Engineer: The target is a gamma-glutamylcyclotransferase family protein from a Syntrophomonadaceae bacterium, possibly a single domain.

Its sequence: MGELVFVYGTLMREQGNHRRFFQGNPEVEFVDEGVVEGLGLYKVAAGYPGAVREKGAFTRGEVFRVSRRVLRSLDLLEDEGDLYIRRKTQVRLQSGAMVEAWVYLWNRKPDPKTRVSEHEQPWCSSSPTGKRIL

The starting 76-residue minibinder: MNKKVGKKIAKVLKKLYKKSGEPFFKNARKKAEKAFKAGDEKKVIKIKEGIQVFDPDEYLKPDMEKLMRLINEYLS

In silico complex, binder last:
């Protein structure tokens, strides 16, 4: 039995925290790429993003199925309850399916100047704005 | 209540943070200290489960093993 989590930053494949928590972990399964409508994406600290509710925006990312103890580990990683708040949200998968998944929402007011435009997504730490070319 | 063991757990988490630079351990220490103060054993169990997922390198393994022994002692 697993929980669905939508990730849009360092836990995505080829990003820094993927190795530590997801890669090679039998309790973690990649499901699909996906999009959450109504989430604006911001660079909230050096090296990682945060998403907030924003009408008309969207955030691209990846969906994983994880065990409850992996979810507890992510809560520690993301300082859930303070820095991020975990919420169930509808995700449109690349396959076209709609699924409900956990999403870590940034629990601070973002700086508008750090916004990552929809055309620059999915986020990538190798770019000054976090965008991936191609 | 095992206040002495709780202080040892917090100390090892602080050491793990200092050795690794991983905010994960700083956050784990914060959550654990709050759980100890509240006497919330179920939250300590959840914290243990989350920590177990972290994959330590050889440099961190001895401290992680000590951490797990102390948490198990706390819960016993």
């Amino acid at each position: 039995m697993g929980e669905l989590v939508f990730v849009y930053g360092t836990l995505m494949r080829e990003q820094g925290n993927h190795r530590r928590f997801f890669q090679g972990n039998p309790e973690v399964e990649f499901v699909d790429e996906g999009v959450v409508e109504g989430l604006g994406l911001y660079k909230v600290a050096a090296g990682y993003p945060g998403a907030v509710r924003e009408k008309g925006a969207f955030t691209r990312g990846e969906v994983f199925r994880v065990s409850r103890r992996v979810l507890r580990s992510l809560d520690l990683l993301e300082d859930e309850g303070d820095l991020y708040i975990r919420r169930k949200t509808q995700v449109r998968l690349q396959s076209g399916a709609m699924v409900e998944a956990w999403v870590y929402l940034w629990n601070r007011k973002p700086d508008p100047k750090t916004r990552v435009s929809e055309h620059e997504q999915p986020w990538c730490s190798s770019s000054p704005t976090g965008k991936r070319i191609l | 209540m095992n206040k002495k063991v709780g202080k040892k757990i917090a100390k090892v988490l602080k050491k793990l943070y200092k050795k690794s630079g991983e905010p994960f351990f700083k956050n784990a220490r914060k959550k654990a200290e709050k759980a100890f103060k509240a006497g919330d054993e179920k939250k300590v169990i959840k914290i243990k489960e989350g920590i177990q997922v972290f994959d330590p390198d050889e440099y961190l393994k001895p401290d992680m093993e000590k951490l797990m022994r102390l948490i198990n002692e706390y819960l016993s």

What is the site like?

Analyst: It is mostly helical, with the target's hydrophobic Phe21, Leu76 and Leu77 accompanied by positive Arg20, Arg69 and Arg72 and negative Asp79 and Asp82. All structures and effects here come from computational prediction rather than measurement.

Engineer: What does changing the binder's asparagine 27 to methionine do, in helix 2?

Analyst: The design is predicted to bind worse. Asn27 hydrogen-bonds to the backbone of target Leu76 and Leu77 and rests against Asp79. Methionine keeps only the Asp79 contact, so losing the amide's hydrogen bonds probably explains the drop.

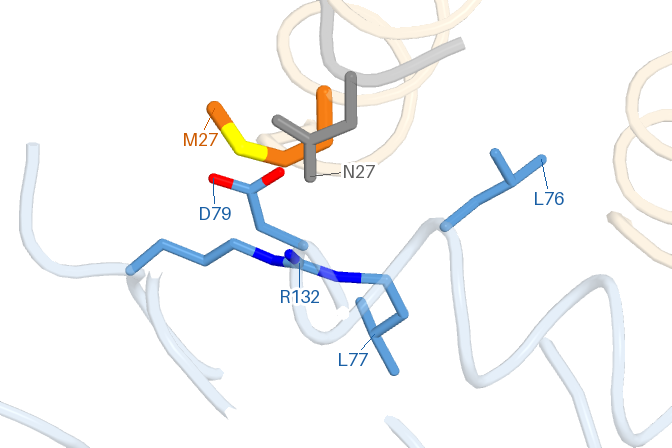
Asparagine 27 to methionine, with the old side chain gray, the new one orange, and target Leu76, Leu77, Asp79 and Arg132 blue. Dashes in these pictures mark polar contacts in a single prediction; some don't hold up in repeat predictions, and the text doesn't count them.

Engineer: How about phenylalanine 24 to leucine with glutamine 52 to lysine?

Analyst: Predicted binding is far worse. Phe24, in helix 2, nestles against target Phe21, Ser73, Leu76 and Leu77, while Gln52, in helix 3, only grazes target Arg69. Leucine may underfill that hydrophobic patch, but there is no reliable bound structure, and either edit could be responsible.

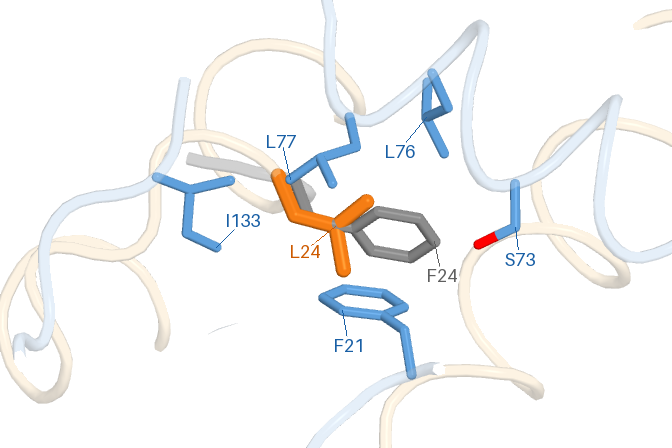
Phenylalanine 24 to leucine, with target Phe21, Ser73, Leu76 and Leu77.

Engineer: And glycine 50 to alanine with phenylalanine 54 to tryptophan?

Analyst: That pair is predicted to bind much worse. In helix 3, Ala50 keeps glycine's backbone hydrogen bond to target Ser73 and adds packing against Arg72, Ser73 and Leu76. In the following loop, Trp54 meets target Arg20 and Phe21 as phenylalanine does. Binder Lys31 loses its salt bridge to target Asp79, so the added bulk may shift the fit.

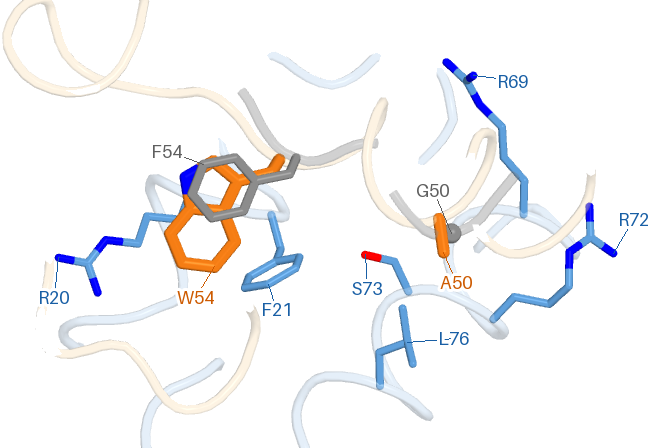
Glycine 50 to alanine and phenylalanine 54 to tryptophan, with target Arg20, Phe21, Arg72, Ser73 and Leu76.

Engineer: What about lysine 31 to phenylalanine, in helix 2?

Analyst: Predicted binding is about the same, so the start remains the working design. Lysine touches target Leu76, forms a salt bridge with Asp79 and hydrogen-bonds to the Glu80 backbone. The ring lies against those same residues, apparently trading polar bonds for packing of similar value.

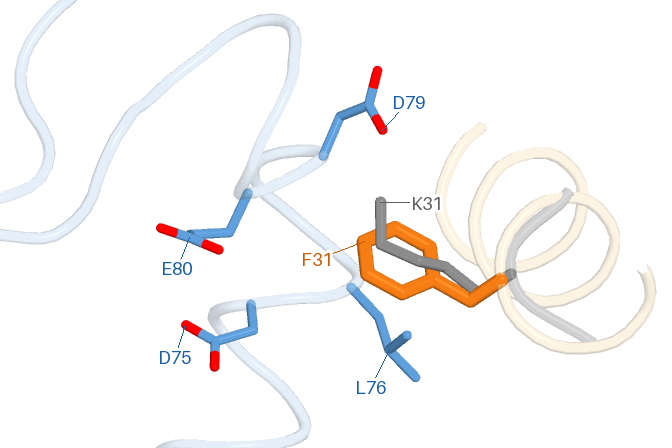
Lysine 31 to phenylalanine, beside target Leu76, Asp79 and Glu80.

Engineer: Suppose phenylalanine 24 to leucine comes with asparagine 27 to lysine?

Analyst: This design is predicted to bind far worse. Its placement is uncertain, leaving the new contacts unknown. Both original residues engage target Leu76 and Leu77, so the edits plausibly weaken packing and hydrogen bonding on the same stretch.

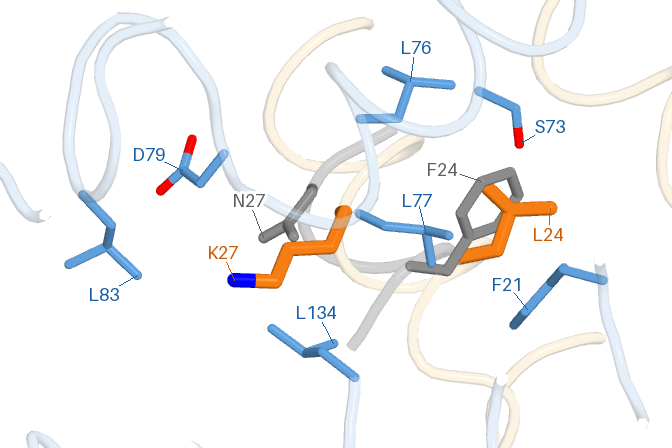
Phenylalanine 24 to leucine and asparagine 27 to lysine, with target Phe21, Leu76, Leu77 and Asp79.

Engineer: And asparagine 27 to tryptophan with lysine 30 to asparagine?

Analyst: Much worse binding is predicted, with no dependable docking arrangement. Helix 2 gives up both the Asn27 amide and the Lys30 charge that pairs with target Asp79 and Asp82. Either loss could matter, as could tryptophan's bulk.

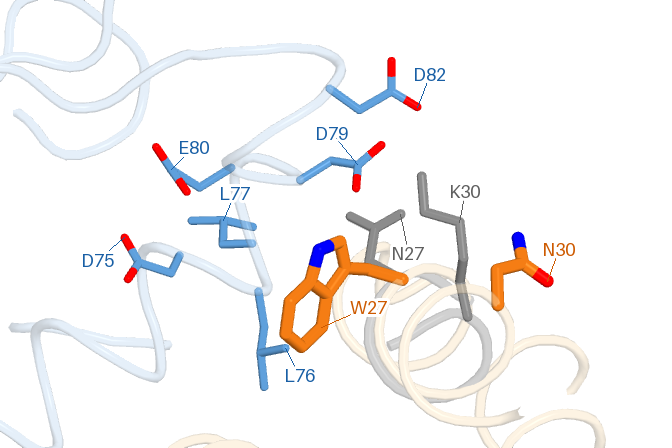
Asparagine 27 to tryptophan and lysine 30 to asparagine, overlaid on the earlier design's pose near target Leu76, Leu77, Asp79 and Asp82.

Engineer: What follows from glutamate 22 to arginine with asparagine 27 to glutamate?

Analyst: The binder is predicted to bind far worse. Its loop residue Glu22 normally forms a salt bridge with target Arg20. The variant cannot be placed reliably, but the old arrangement would put Arg22 near target Arg20 and Glu27 near target Asp79, suggesting repulsion at both spots.

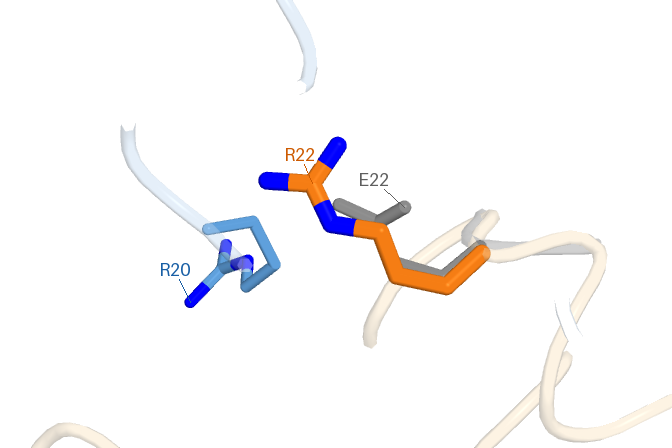
Glutamate 22 to arginine, overlaid on the earlier design's pose beside target Arg20.

Engineer: How does phenylalanine 24 to glutamate fare with aspartate 55 to asparagine?

Analyst: It is predicted to bind much worse. Glu24 gains a salt bridge to target Arg20 and still touches Leu76, but leaves Phe21, Ser73 and Leu77. Binder loop position 55 loses its backbone hydrogen bond to target Arg20, and binder Lys31 its bridge to target Asp79. A carboxylate probably suits the hydrophobic patch poorly, though neither edit is isolated.

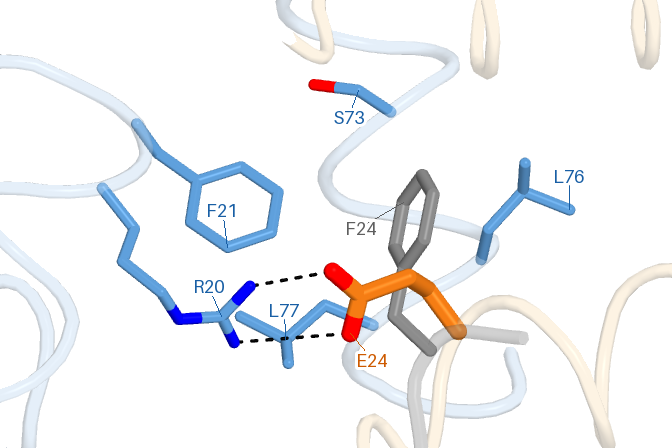
Phenylalanine 24 to glutamate, among target Arg20, Phe21, Ser73, Leu76 and Leu77.

Engineer: And lysine 31 to phenylalanine with aspartate 55 to asparagine?

Analyst: This is predicted to bind better, and both edits enter the working design. Phe31 replaces lysine's polar bonds with packing against target Leu76 and Asp79, and binder Lys30 now also leans on that aspartate. Asn55 keeps the hydrogen bond to target Arg20, adding a backbone-to-backbone bond and packing there. Since Phe31 alone changes little, Asn55 seems to help, at least alongside it.

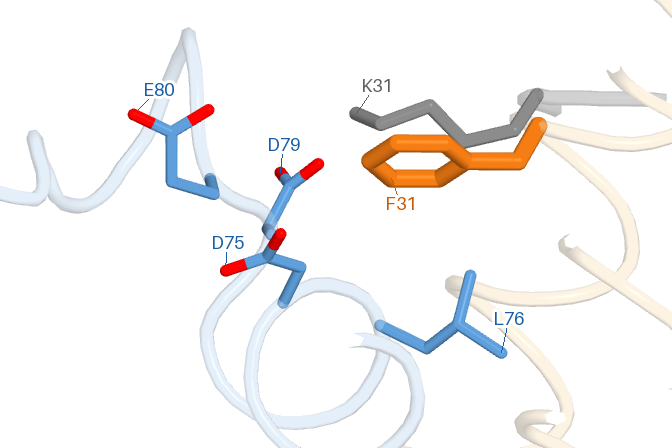
Lysine 31 to phenylalanine, with target Asp75, Leu76, Asp79 and Glu80.

Engineer: From there, what about lysine 30 to arginine with valine 53 to tryptophan?

Analyst: Binding is predicted to be far worse, and no trustworthy complex emerges. Val53, in helix 3, fits against target Phe21, Arg69, Val70 and Ser73, where tryptophan may be too large. Arginine keeps the charge facing target Asp79 and Asp82, but its different shape could also contribute.

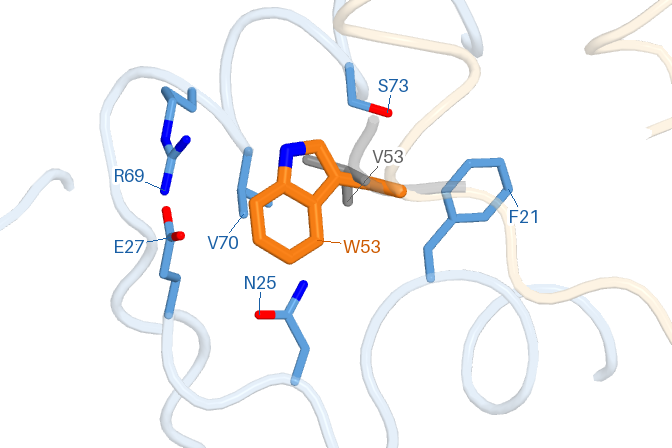
Valine 53 to tryptophan, with target Phe21, Arg69, Val70 and Ser73.

Engineer: And valine 53 to phenylalanine alone?

Analyst: That is also predicted to bind far worse. The ring retains target Arg69 and Val70 but exchanges Phe21 and Ser73 for the target's Asn25 and Glu27. Binder Phe24 and Lys30 lose some packing too, suggesting that compact valine lets the whole interface seat properly.

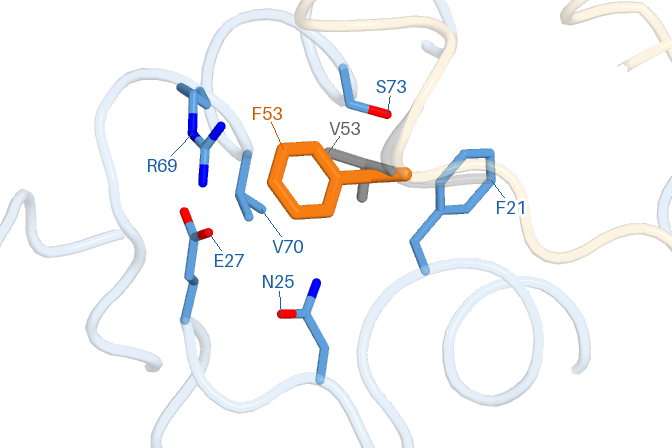
Valine 53 to phenylalanine, among target Phe21, Asn25, Glu27, Arg69, Val70 and Ser73.

Engineer: What does glutamate 49 to phenylalanine do, in helix 3?

Analyst: It leaves predicted binding essentially unchanged and is not kept. A salt bridge with target Arg72 gives way to packing against Arg69, while binder Asp57 gains a bridge to target Arg19. These changes may offset each other.

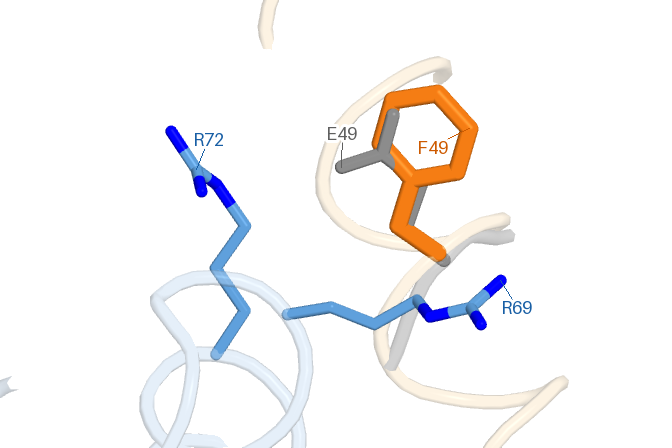
Glutamate 49 to phenylalanine, beside target Arg69 and Arg72.

Engineer: How about glutamine 52 to methionine with asparagine 55 to aspartate?

Analyst: The design is predicted to bind much worse, and its position on the target is unresolved. Gln52 only brushes target Arg69, whereas Asn55 is closely engaged with target Arg20. Undoing that engagement is a plausible cause, but methionine's share is unknown.

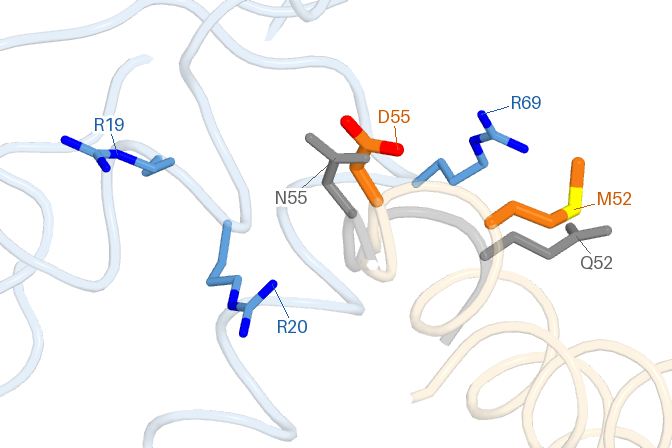
Glutamine 52 to methionine and asparagine 55 to aspartate, overlaid on the earlier design's pose near target Arg19, Arg20 and Arg69.

Engineer: And alanine 28 to methionine with asparagine 55 to valine?

Analyst: Far worse binding is predicted. Position 28, in helix 2, hardly reaches target Leu76 with either side chain. Val55 keeps the packing and backbone-to-backbone bond with target Arg20 but loses the other hydrogen bond. Binder Phe24 and Phe31 also slip from target Ser73 and Asp79, respectively, a shift either edit might cause.

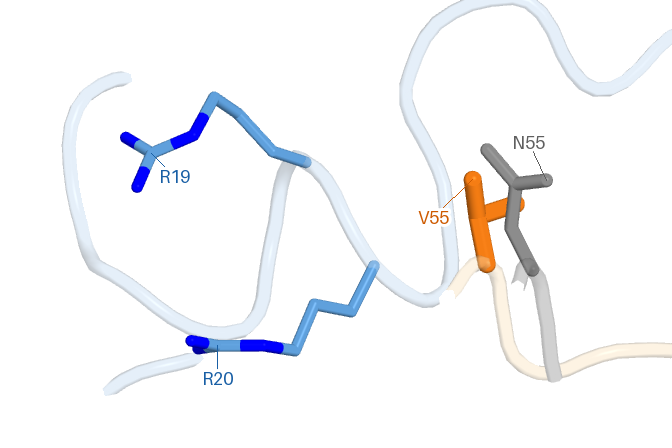
Asparagine 55 to valine, beside target Arg19 and Arg20.

Engineer: What happens with glutamate 22 to aspartate and lysine 30 to histidine?

Analyst: That design is predicted to bind much worse. Asp22 preserves the salt bridge to target Arg20, but His30 has no stable contact, giving up the bridges to target Asp79 and Asp82. Shorter, mostly neutral histidine is the likelier cause, although the pair cannot prove it.

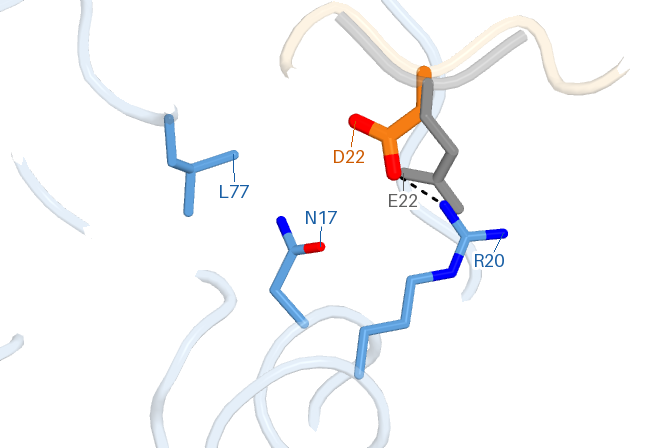
Glutamate 22 to aspartate, with target Asn17, Arg20 and Leu77.

Engineer: What about phenylalanine 54 to leucine?

Analyst: Predicted binding becomes far worse. Leucine still touches target Phe21 but no longer Arg20, and binder Phe31 and Val53 each lose some packing. A flat ring probably covers the arginine in a way that branched leucine cannot.

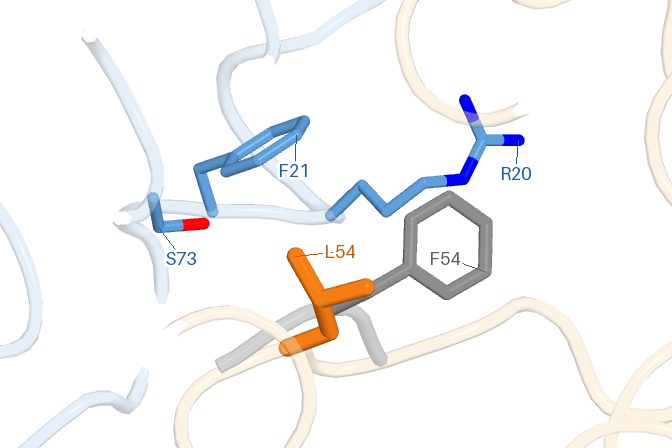
Phenylalanine 54 to leucine, with target Arg20, Phe21 and Ser73.

Engineer: And phenylalanine 54 to tyrosine?

Analyst: It is predicted to bind better, so Tyr54 joins the working design. Either ring lies against target Arg20 and Phe21, and binder Phe24 actually loses its contact with target Ser73. Tyrosine adds a hydroxyl, but the contacts do not explain the gain.

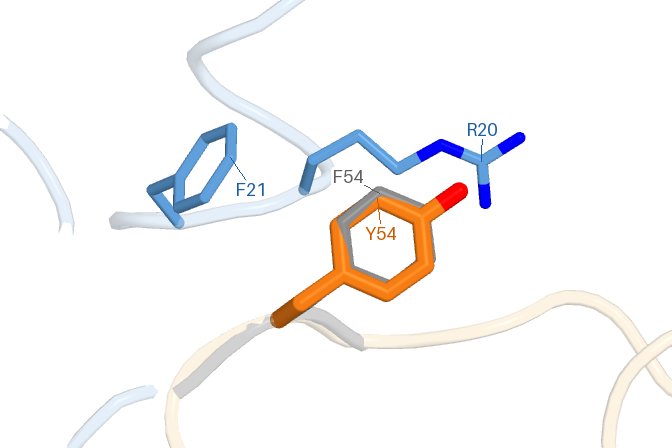
Phenylalanine 54 to tyrosine, beside target Arg20 and Phe21.

Engineer: How does proline 23 to isoleucine fare, in helix 2?

Analyst: The design is predicted to bind about equally well, and proline stays. Pro23 rests on target Leu134, while isoleucine merely skims Leu77. Binder Phe24 and Ile47 gain packing as Gly50 loses its hydrogen bond to target Ser73, perhaps an even exchange.

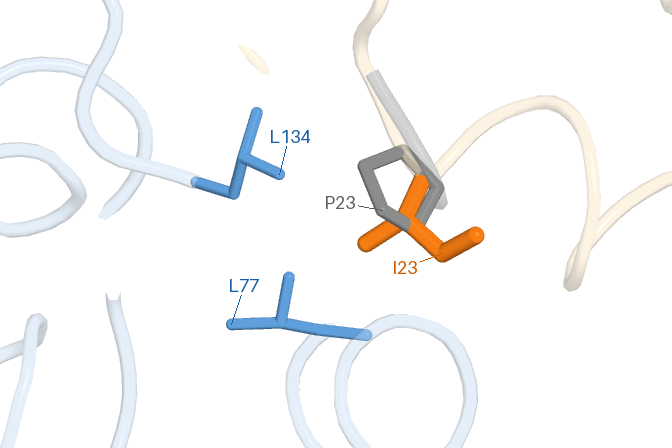
Proline 23 to isoleucine, with target Leu77 and Leu134.

Engineer: And lysine 30 to isoleucine with phenylalanine 31 to leucine?

Analyst: The pair is predicted to bind far worse. Ile30 makes no lasting contact, forfeiting the salt bridges to target Asp79 and Asp82. Leu31 only grazes target Leu76, where the ring meets both Leu76 and Asp79. Lost charge and lost packing may both matter.

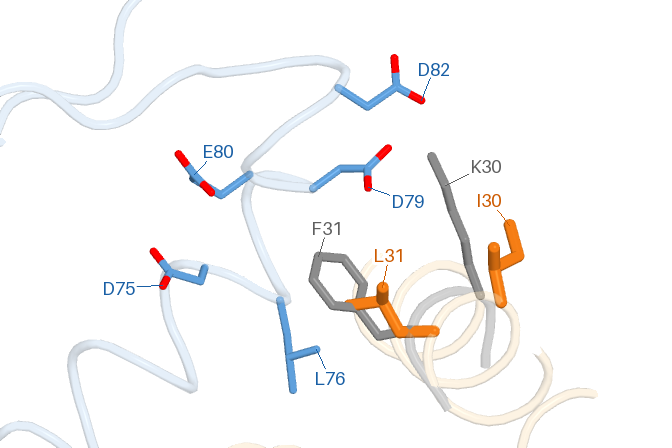
Lysine 30 to isoleucine and phenylalanine 31 to leucine, near target Leu76, Asp79 and Asp82.

Engineer: Which design comes out best overall?

Analyst: The one carrying lysine 31 to phenylalanine, phenylalanine 54 to tyrosine and aspartate 55 to asparagine. It is predicted to bind far better than the start, with a confidently modelled interface.

Its sequence: MNKKVGKKIAKVLKKLYKKSGEPFFKNARKFAEKAFKAGDEKKVIKIKEGIQVYNPDEYLKPDMEKLMRLINEYLS

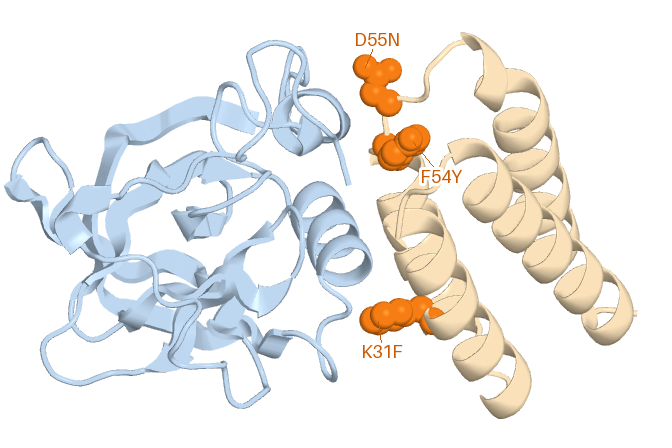
The whole final complex, with the target pale blue, the binder pale orange and side chains that differ from the start as orange spheres.

Engineer: So what does this target want from a binder?

Analyst: On helix 2, the predictions favor Phe24 against target Phe21, Leu76 and Leu77, an Asn27 amide bonding to those leucines' backbone, and a positive Lys30 facing target Asp79 and Asp82. The case for positions 24 and 30 rests on paired edits. Further along the binder, they favor compact Val53, an aromatic ring at 54, preferably tyrosine, and Asn55 against target Arg20, accompanied by Phe31 on helix 2.

Binder positions 23, 31 and 49 each tolerate at least one substitution. The predictions argue against large rings at 53, leucine at 54, enlarging 50 and 54 together, and giving up the ring at 24, the amide at 27 or the charge at 30.